# Designing a minibinder against a Halomonas DUF2383 domain-containing protein

Target, the DUF2383 domain-containing protein from Halomonas: MIDIKTLTLLPQNELLQASTLELKTWRRYRQLALRFLPYDAELSNRMTELGVACERRLEALRWAADNLGLGACVDLPALQDEPARAHPERFFVVDGATADQLLQEAMAAAMEAHRIARQLQAVNGTPELERPLLEYARQKQLECHILMESQTDQQKRA

Starting binder: MSLEELARETSAAEDEFLDFLLEKLDAGTLDTSDPKTQAMAKKTARLYRAVERAAEEQGRPGYFRQ

Predicted starting complex, target first:
């Protein structure tokens, strides 16, 4: 059975999918920013910047949603959404191998998010979302480039 | 100081730092650029380097990580 909420042509479904994915991405960068603090302060700062960019994208999505009367489809990050909860064993990054693994995972997630953003842009039937989704996809592409640069810089460090 | 003692000190520093971060998070005042946050990160980093160096000198690389 096809759930009508999963039809990508409906603006509420597009907004919900993009904002849910972006909030998950925000949680990832917030956690990485803390986990990298002892290992590499510059890398930690980069993760913080990526998290702030997620917040700005969520605000832009919320603005677009509000103009359509769909603001409830976009949640903004809140204090209780912070993912700083430690692993049972070791929270902080200790060595370069772990840093490489975490950056690779972040890169894979960002590439998938970018693909999804382009799909939303391509299938969108709501004119008011055309420019917001285009800008969202463009910024996710930039995010992938930033992560690639961070990964390269990390490998030179080791 | 023995490798085991240094590892214990390093784990204690990790625990102290994480507790500090969680306290700031719970209070809504978490700011990773804060001078105290940076100082605790640097202390933890110094201990990571010291324990890793000691482990390597004893032919036990990766001792602390596991």
């Amino acid at each position: 059975m096809i759930d009508i909420k999963t039809l990508t042509l409906l603006p509420q479904n597009e907004l919900l999918q993009a904002s849910t994915l972006e909030l998950k991405t925000w949680r990832r960068y917030r956690q990485l920013a803390l986990r990298f603090l002892p290992y590499d302060a510059e890398l930690s700062n980069r993760m913080t910047e990526l998290g702030v960019a997620c917040e700005r994208r969520l605000e832009a999505l919320r603005w677009a949603a509000d103009n359509l009367g769909l603001g409830a489809c976009v949640d903004l990050p809140a204090l209780q959404d912070e993912p700083a909860r430690a692993h049972p064993e070791r929270f902080f990054v200790v060595d370069g191998a772990t840093a490489d693994q975490l950056l690779q995972e972040a890169m894979a997630a960002a590439m998938e998010a970018h693909r999804i953003a382009r799909q939303l842009q391509a299938v969108n039937g709501t004119p008011e979302l055309e420019r917001p989704l285009l800008e969202y996809a463009r910024q996710k592409q930039l995010e992938c480039h930033i992560l690639m640069e961070s990964q390269t810089d990390q490998q030179k460090r080791a | 100081m023995s490798l085991e003692e240094l590892a214990r000190e390093t784990s204690a520093a990790e625990d102290e730092f994480l507790d500090f971060l969680l306290e700031k998070l719970d209070a809504g005042t978490l700011d990773t650029s804060d001078p105290k946050t940076q100082a605790m990160a640097k202390k933890t980093a110094r201990l990571y380097r010291a324990v890793e160096r000691a482990a390597e000198e004893q032919g036990r690389p990766g001792y602390f990580r596991q």

All structures and changes in binding described here were predicted by computation, not measured.

## Contacts around the target's L37, P38 and F92

The first mutant carried A41→K and A45→L in the binder's second helix and was predicted to weaken binding. The alanines had rested on the target's L37 and P38, respectively. In a shifted pose, the lysine lay against P38 and the leucine only grazed the target's V94, while the binder's E14 lost its salt bridge to the target's R90. The starting binder remained the working design.

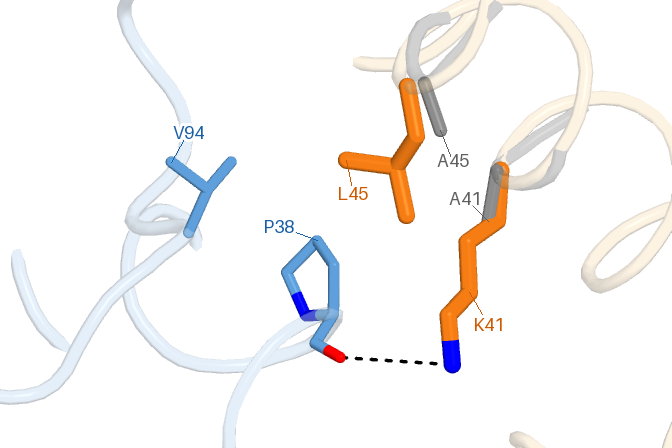
A41→K and A45→L near the target's P38 and V94, with the old binder overlaid on the new pose, old side chains in gray, new ones in orange and target residues in blue. Here and below, any dashes link polar atoms that lie close in one sampled model; some don't hold up in repeat predictions, and the text doesn't count them.

With E14→Q and F17→M in the first helix, the modelled interface deteriorated sharply. Glutamine still touched the target's F92 but lacked the charge to pair with R90. Methionine kept the phenylalanine's contacts with the target's L37 and F92 but missed P38. Either loss could have mattered.

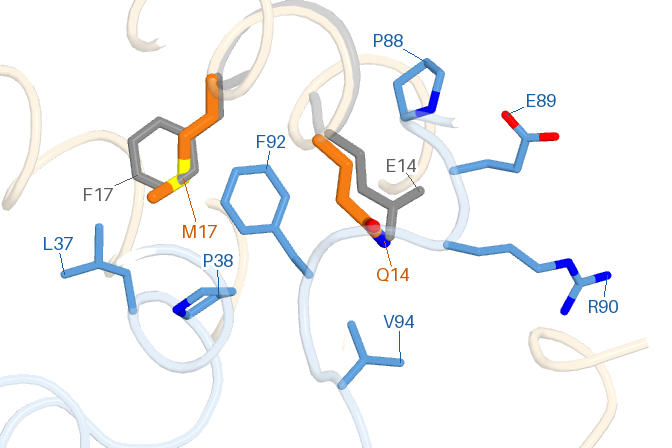
E14→Q and F17→M beside the target's L37, P38, R90 and F92.

A41→L alone was predicted to be strongly deleterious. The leucine touched the target's P38 as well as L37, but the binder's L25 came away from the target's E82. This position may have had too little room for a larger side chain.

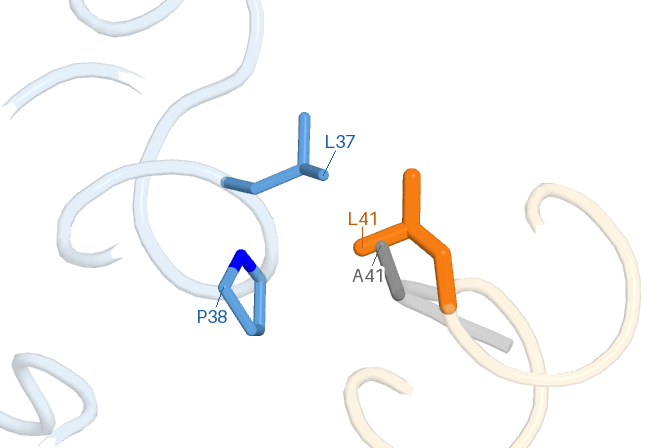
A41→L with the target's L37 and P38.

The combination of S11→K, F17→Q, L21→Y and Q38→L was expected to hurt badly. No reliable bound arrangement emerged. The binder's F17 and L21 had both covered the target's L37 and F92, so adding polar groups there was a plausible cause, though no mutation was tested separately.

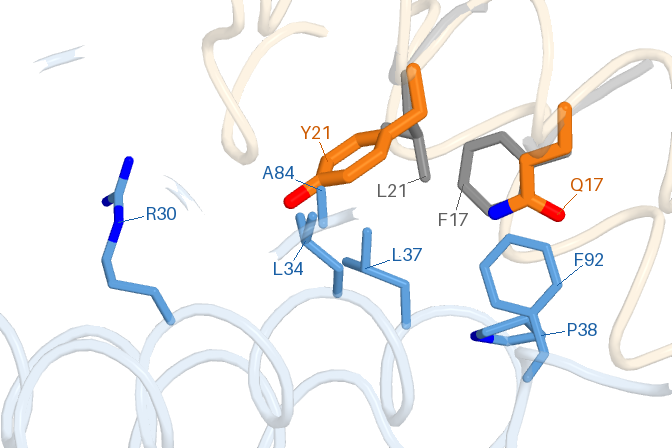
F17→Q and L21→Y overlaid on the earlier design's pose, near the target's L34, L37, P38 and F92.

A mutant with E14→M, L22→Y, A54→M and F64→L was predicted to weaken binding. Methionine 14 lay against the target's E89 and F92 but could not form the salt bridge to R90, and residue 64 also left R90 for E89. Tyrosine 22 exchanged the target's A84 for P83 and R85, while residue 54 stayed out of the interface.

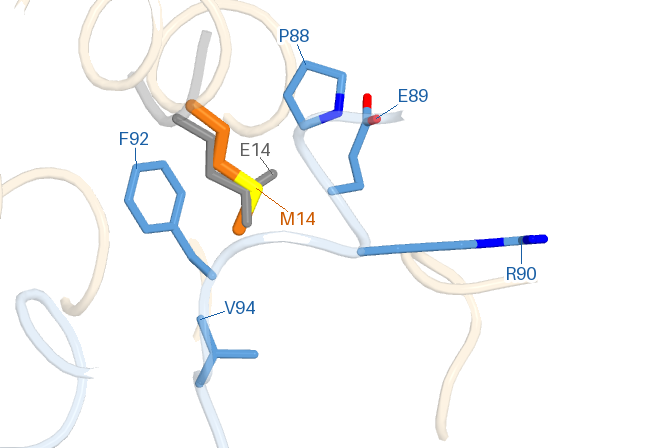
E14→M beside the target's E89, R90 and F92.

When A45→L was made alone, the modelled interface deteriorated greatly. Leucine reached the target's V94 in addition to P38, but the pose shifted. The binder's Y48 lost the target's P38, and its L22 and L25 lost the target's A84 and E82. With these neighbours, the added bulk seemed to displace other contacts.

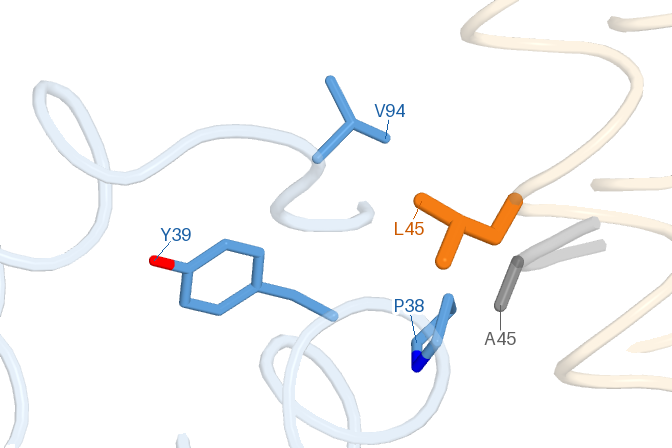
A45→L with the target's P38, Y39 and V94.

## Along the target's long loop and neighbouring helix

L18→K, on the binder's first helix, together with F64→L in its tail, was predicted to be beneficial. Lysine preserved the leucine's packing on the target's F91 and F92 and added a hydrogen bond to the backbone of A84. Its hydrocarbon stem and amino tip can serve both roles. Leucine 64 traded packing on the target's R90 for V94, and its backbone hydrogen-bonded to R90. The benefit could not be assigned to either mutation, and this mutant became the working design.

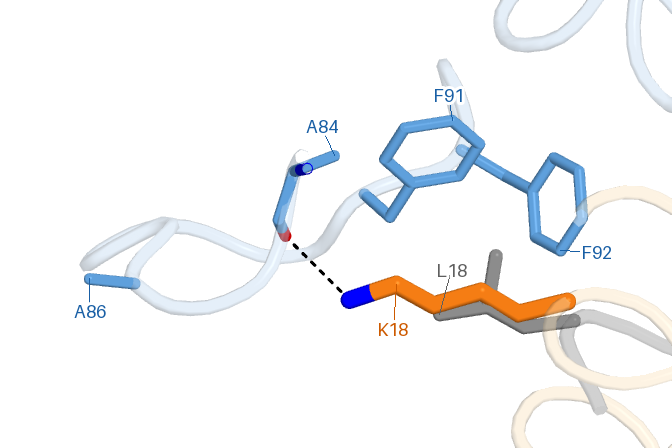
L18→K with the target's A84, A86, F91 and F92.

Adding E14→Q and D26→Y was expected to hurt. Tyrosine reached the target's Q80 and E82, where aspartate had made no lasting contact. Glutamine hydrogen-bonded to the backbone of the target's E89 and F91, but the salt bridge to R90 disappeared and the pose moved.

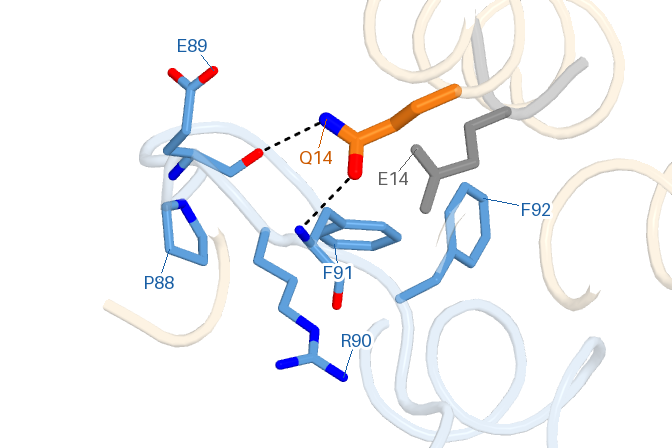
E14→Q near the target's E89, R90, F91 and F92.

T44→V, in the second helix, was predicted to be neutral and was not retained. The similarly shaped side chains both rested on the target's P38, suggesting that the threonine's hydroxyl contributed little.

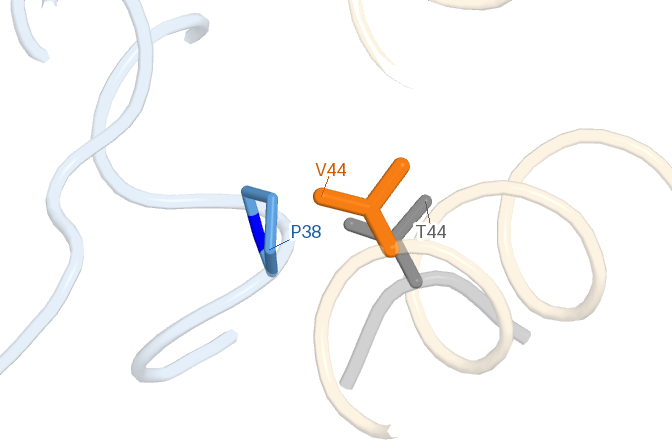
T44→V with the target's P38.

F17→Y with Y48→I was predicted to weaken binding severely. Residue 17 lost the target's L37. Isoleucine 48 retained only the target's V94, whereas the tyrosine had also spanned P38 and F92. Both mutations thus reduced coverage of the same hydrophobic patch.

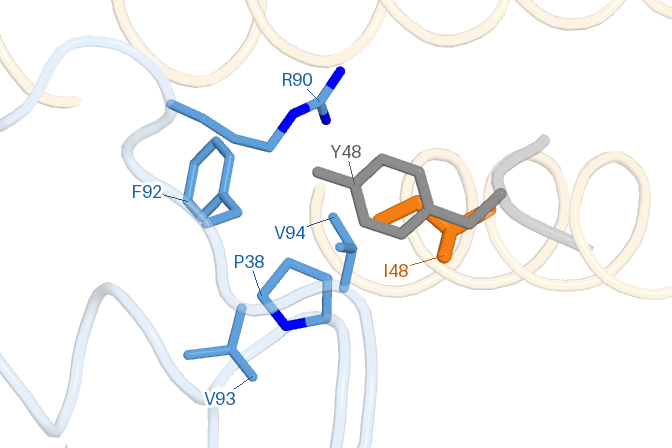
Y48→I among the target's P38, F92 and V94.

The modelled interface also deteriorated markedly with S11→P, E14→Q, K18→R and L21→F. Residue 14 lost its salt bridge, and phenylalanine 21 gained the target's A33 but left F92. Arginine 18 abandoned the target's A84, F91 and F92 for L34 and came close to the like-charged R85. Proline made no steady contact and may have disturbed the first helix. As the pose shifted, the binder's second helix lost contacts with the target's P38.

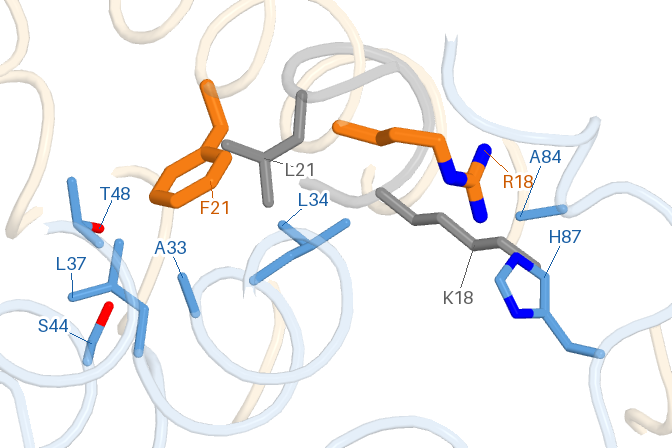
K18→R and L21→F near the target's A33, L34, L37 and A84.

S11→T, T37→E, L64→W and R65→K were together predicted to be deleterious. In the tail, tryptophan still touched the target's V94, but the backbone hydrogen bond to R90 was gone, while lysine preserved the salt bridge to D95. Residue 11 remained out of contact. Glutamate 37 settled against the target's L37, a poor partner for a charge, and the binder's T32 lost that leucine.

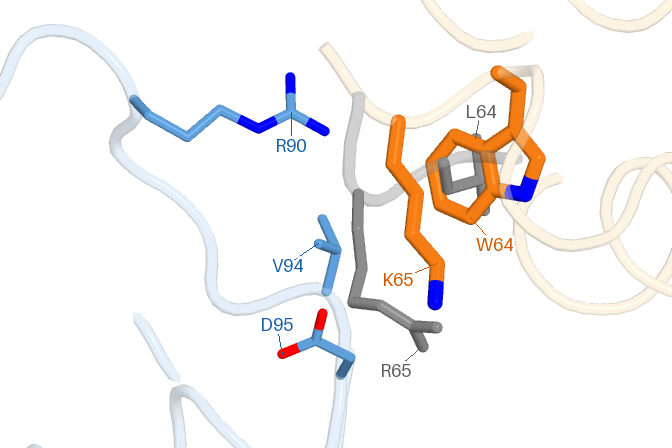
L64→W and R65→K near the target's R90, V94 and D95, with the old binder overlaid on the new pose.

## The hydrophobic centre and its rim

Y48→K alone was expected to hurt greatly. The model could no longer place the binder with confidence. The tyrosine had lain across the target's P38, F92 and V94, a nonpolar surface that probably could not accommodate a charged amine in place of a ring.

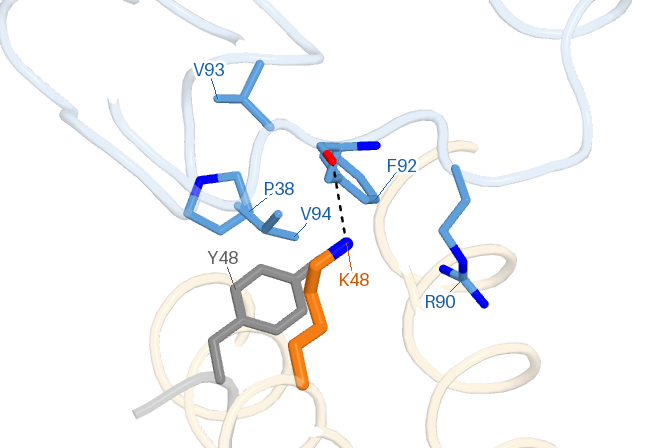
Y48→K with the target's P38, F92 and V94.

Pairing L25→F with Y48→K was likewise predicted to be highly deleterious. The binder's L25 had touched the target's D81, but the pose was again too uncertain to show what phenylalanine did. It evidently failed to compensate for the lysine.

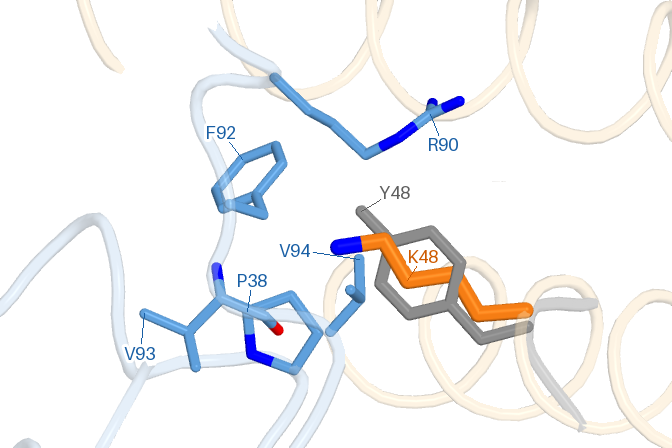
Y48→K overlaid on the earlier design's pose, near the target's P38, F92 and V94.

L21→Q was predicted to weaken binding substantially. Leucine had bridged the target's L34, L37 and F92, whereas glutamine kept only L34. The binder's Y48 also lost the target's F92. A polar amide appeared ill suited to this cluster of hydrocarbon side chains.

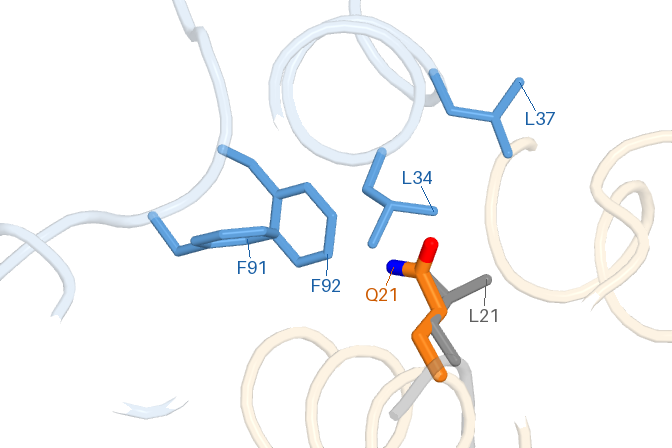
L21→Q with the target's L34, L37, F91 and F92.

D26→Y alone was predicted to strengthen binding. Unlike the aspartate, the tyrosine packed on the target's Q80 and P83, probably because its broad ring could reach the loop and lie against the proline. This mutant became the working design. The result also implicated E14→Q in the earlier mutant that combined the two.

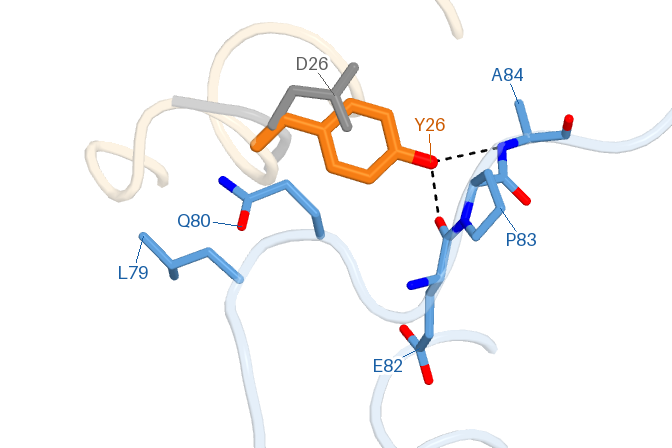
D26→Y beside the target's Q80, E82 and P83.

L30→I with Y48→W left the modelled interface about as good as before, and neither was kept. Isoleucine, in the loop between the binder's helices, made firmer contact with the target's L34. Tryptophan retained the tyrosine's partners and added the target's Y39 and V93. These gains may have been offset by packing lost at binder positions 14, 26 and 45.

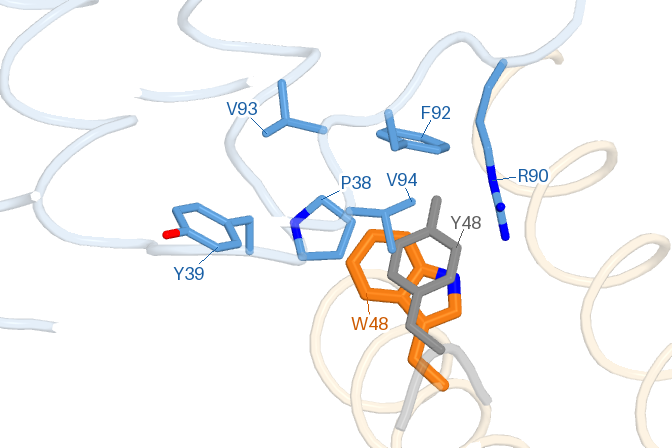
Y48→W among the target's P38, Y39, F92, V93 and V94.

The combination of T32→R, A45→L, Y48→F and L64→F was predicted to be beneficial and was carried forward. Threonine 32, in the connecting loop, had packed only on the target's L37. Arginine kept that contact, extended along the target's S44 and N45, and hydrogen-bonded to S44 and T48, whose hydroxyls suit its polar tip. Leucine 45 covered the target's P38 and V94, while phenylalanine 48 left P38 and F92 to lie on R90 and V94. The restored F64 packed on the target's R90 and kept the backbone hydrogen bond.

A45→L had been expected to hurt on its own, so its effect probably depended on its surroundings, perhaps including the change at position 48. No single mutation could be credited with the gain.

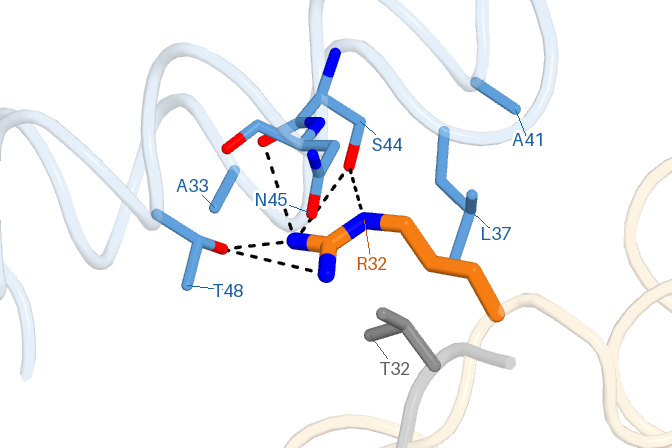
T32→R with the target's L37, S44, N45 and T48.

## What the target wants from a binder

That last mutant was the best design overall: MSLEELARETSAAEDEFKDFLLEKLYAGTLDRSDPKTQAMAKKTLRLFRAVERAAEEQGRPGYFRQ

It differed from the start by L18→K, D26→Y, T32→R, A45→L and Y48→F. It was predicted to bind much more strongly, with a confidently modelled interface.

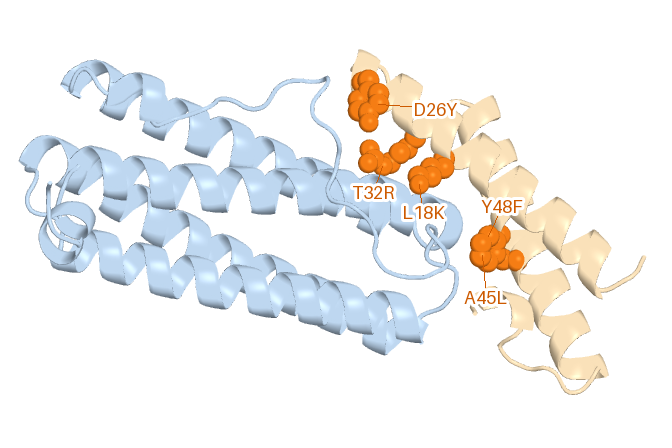
The final complex, with the target in pale blue, the binder in pale orange and side chains that differ from the start as orange spheres.

The predictions favored hydrophobic coverage of the target's L34, L37, P38, F92 and V94, supplied by the binder's F17, L21 and an aromatic residue at 48. Around this centre, they favored the binder's E14 paired with the target's R90, and Y26 against the target's loop near P83. The best design also placed K18 on the target's F91 and F92, R32 beside its S44 and T48, and R65 opposite its D95, although their separate contributions were not established.

The predictions argued against a polar side chain at binder position 21, lysine at 48 and loss of the negative charge at 14. They favored keeping position 41 small, while leucine at 45 appeared in an improved design only alongside other mutations.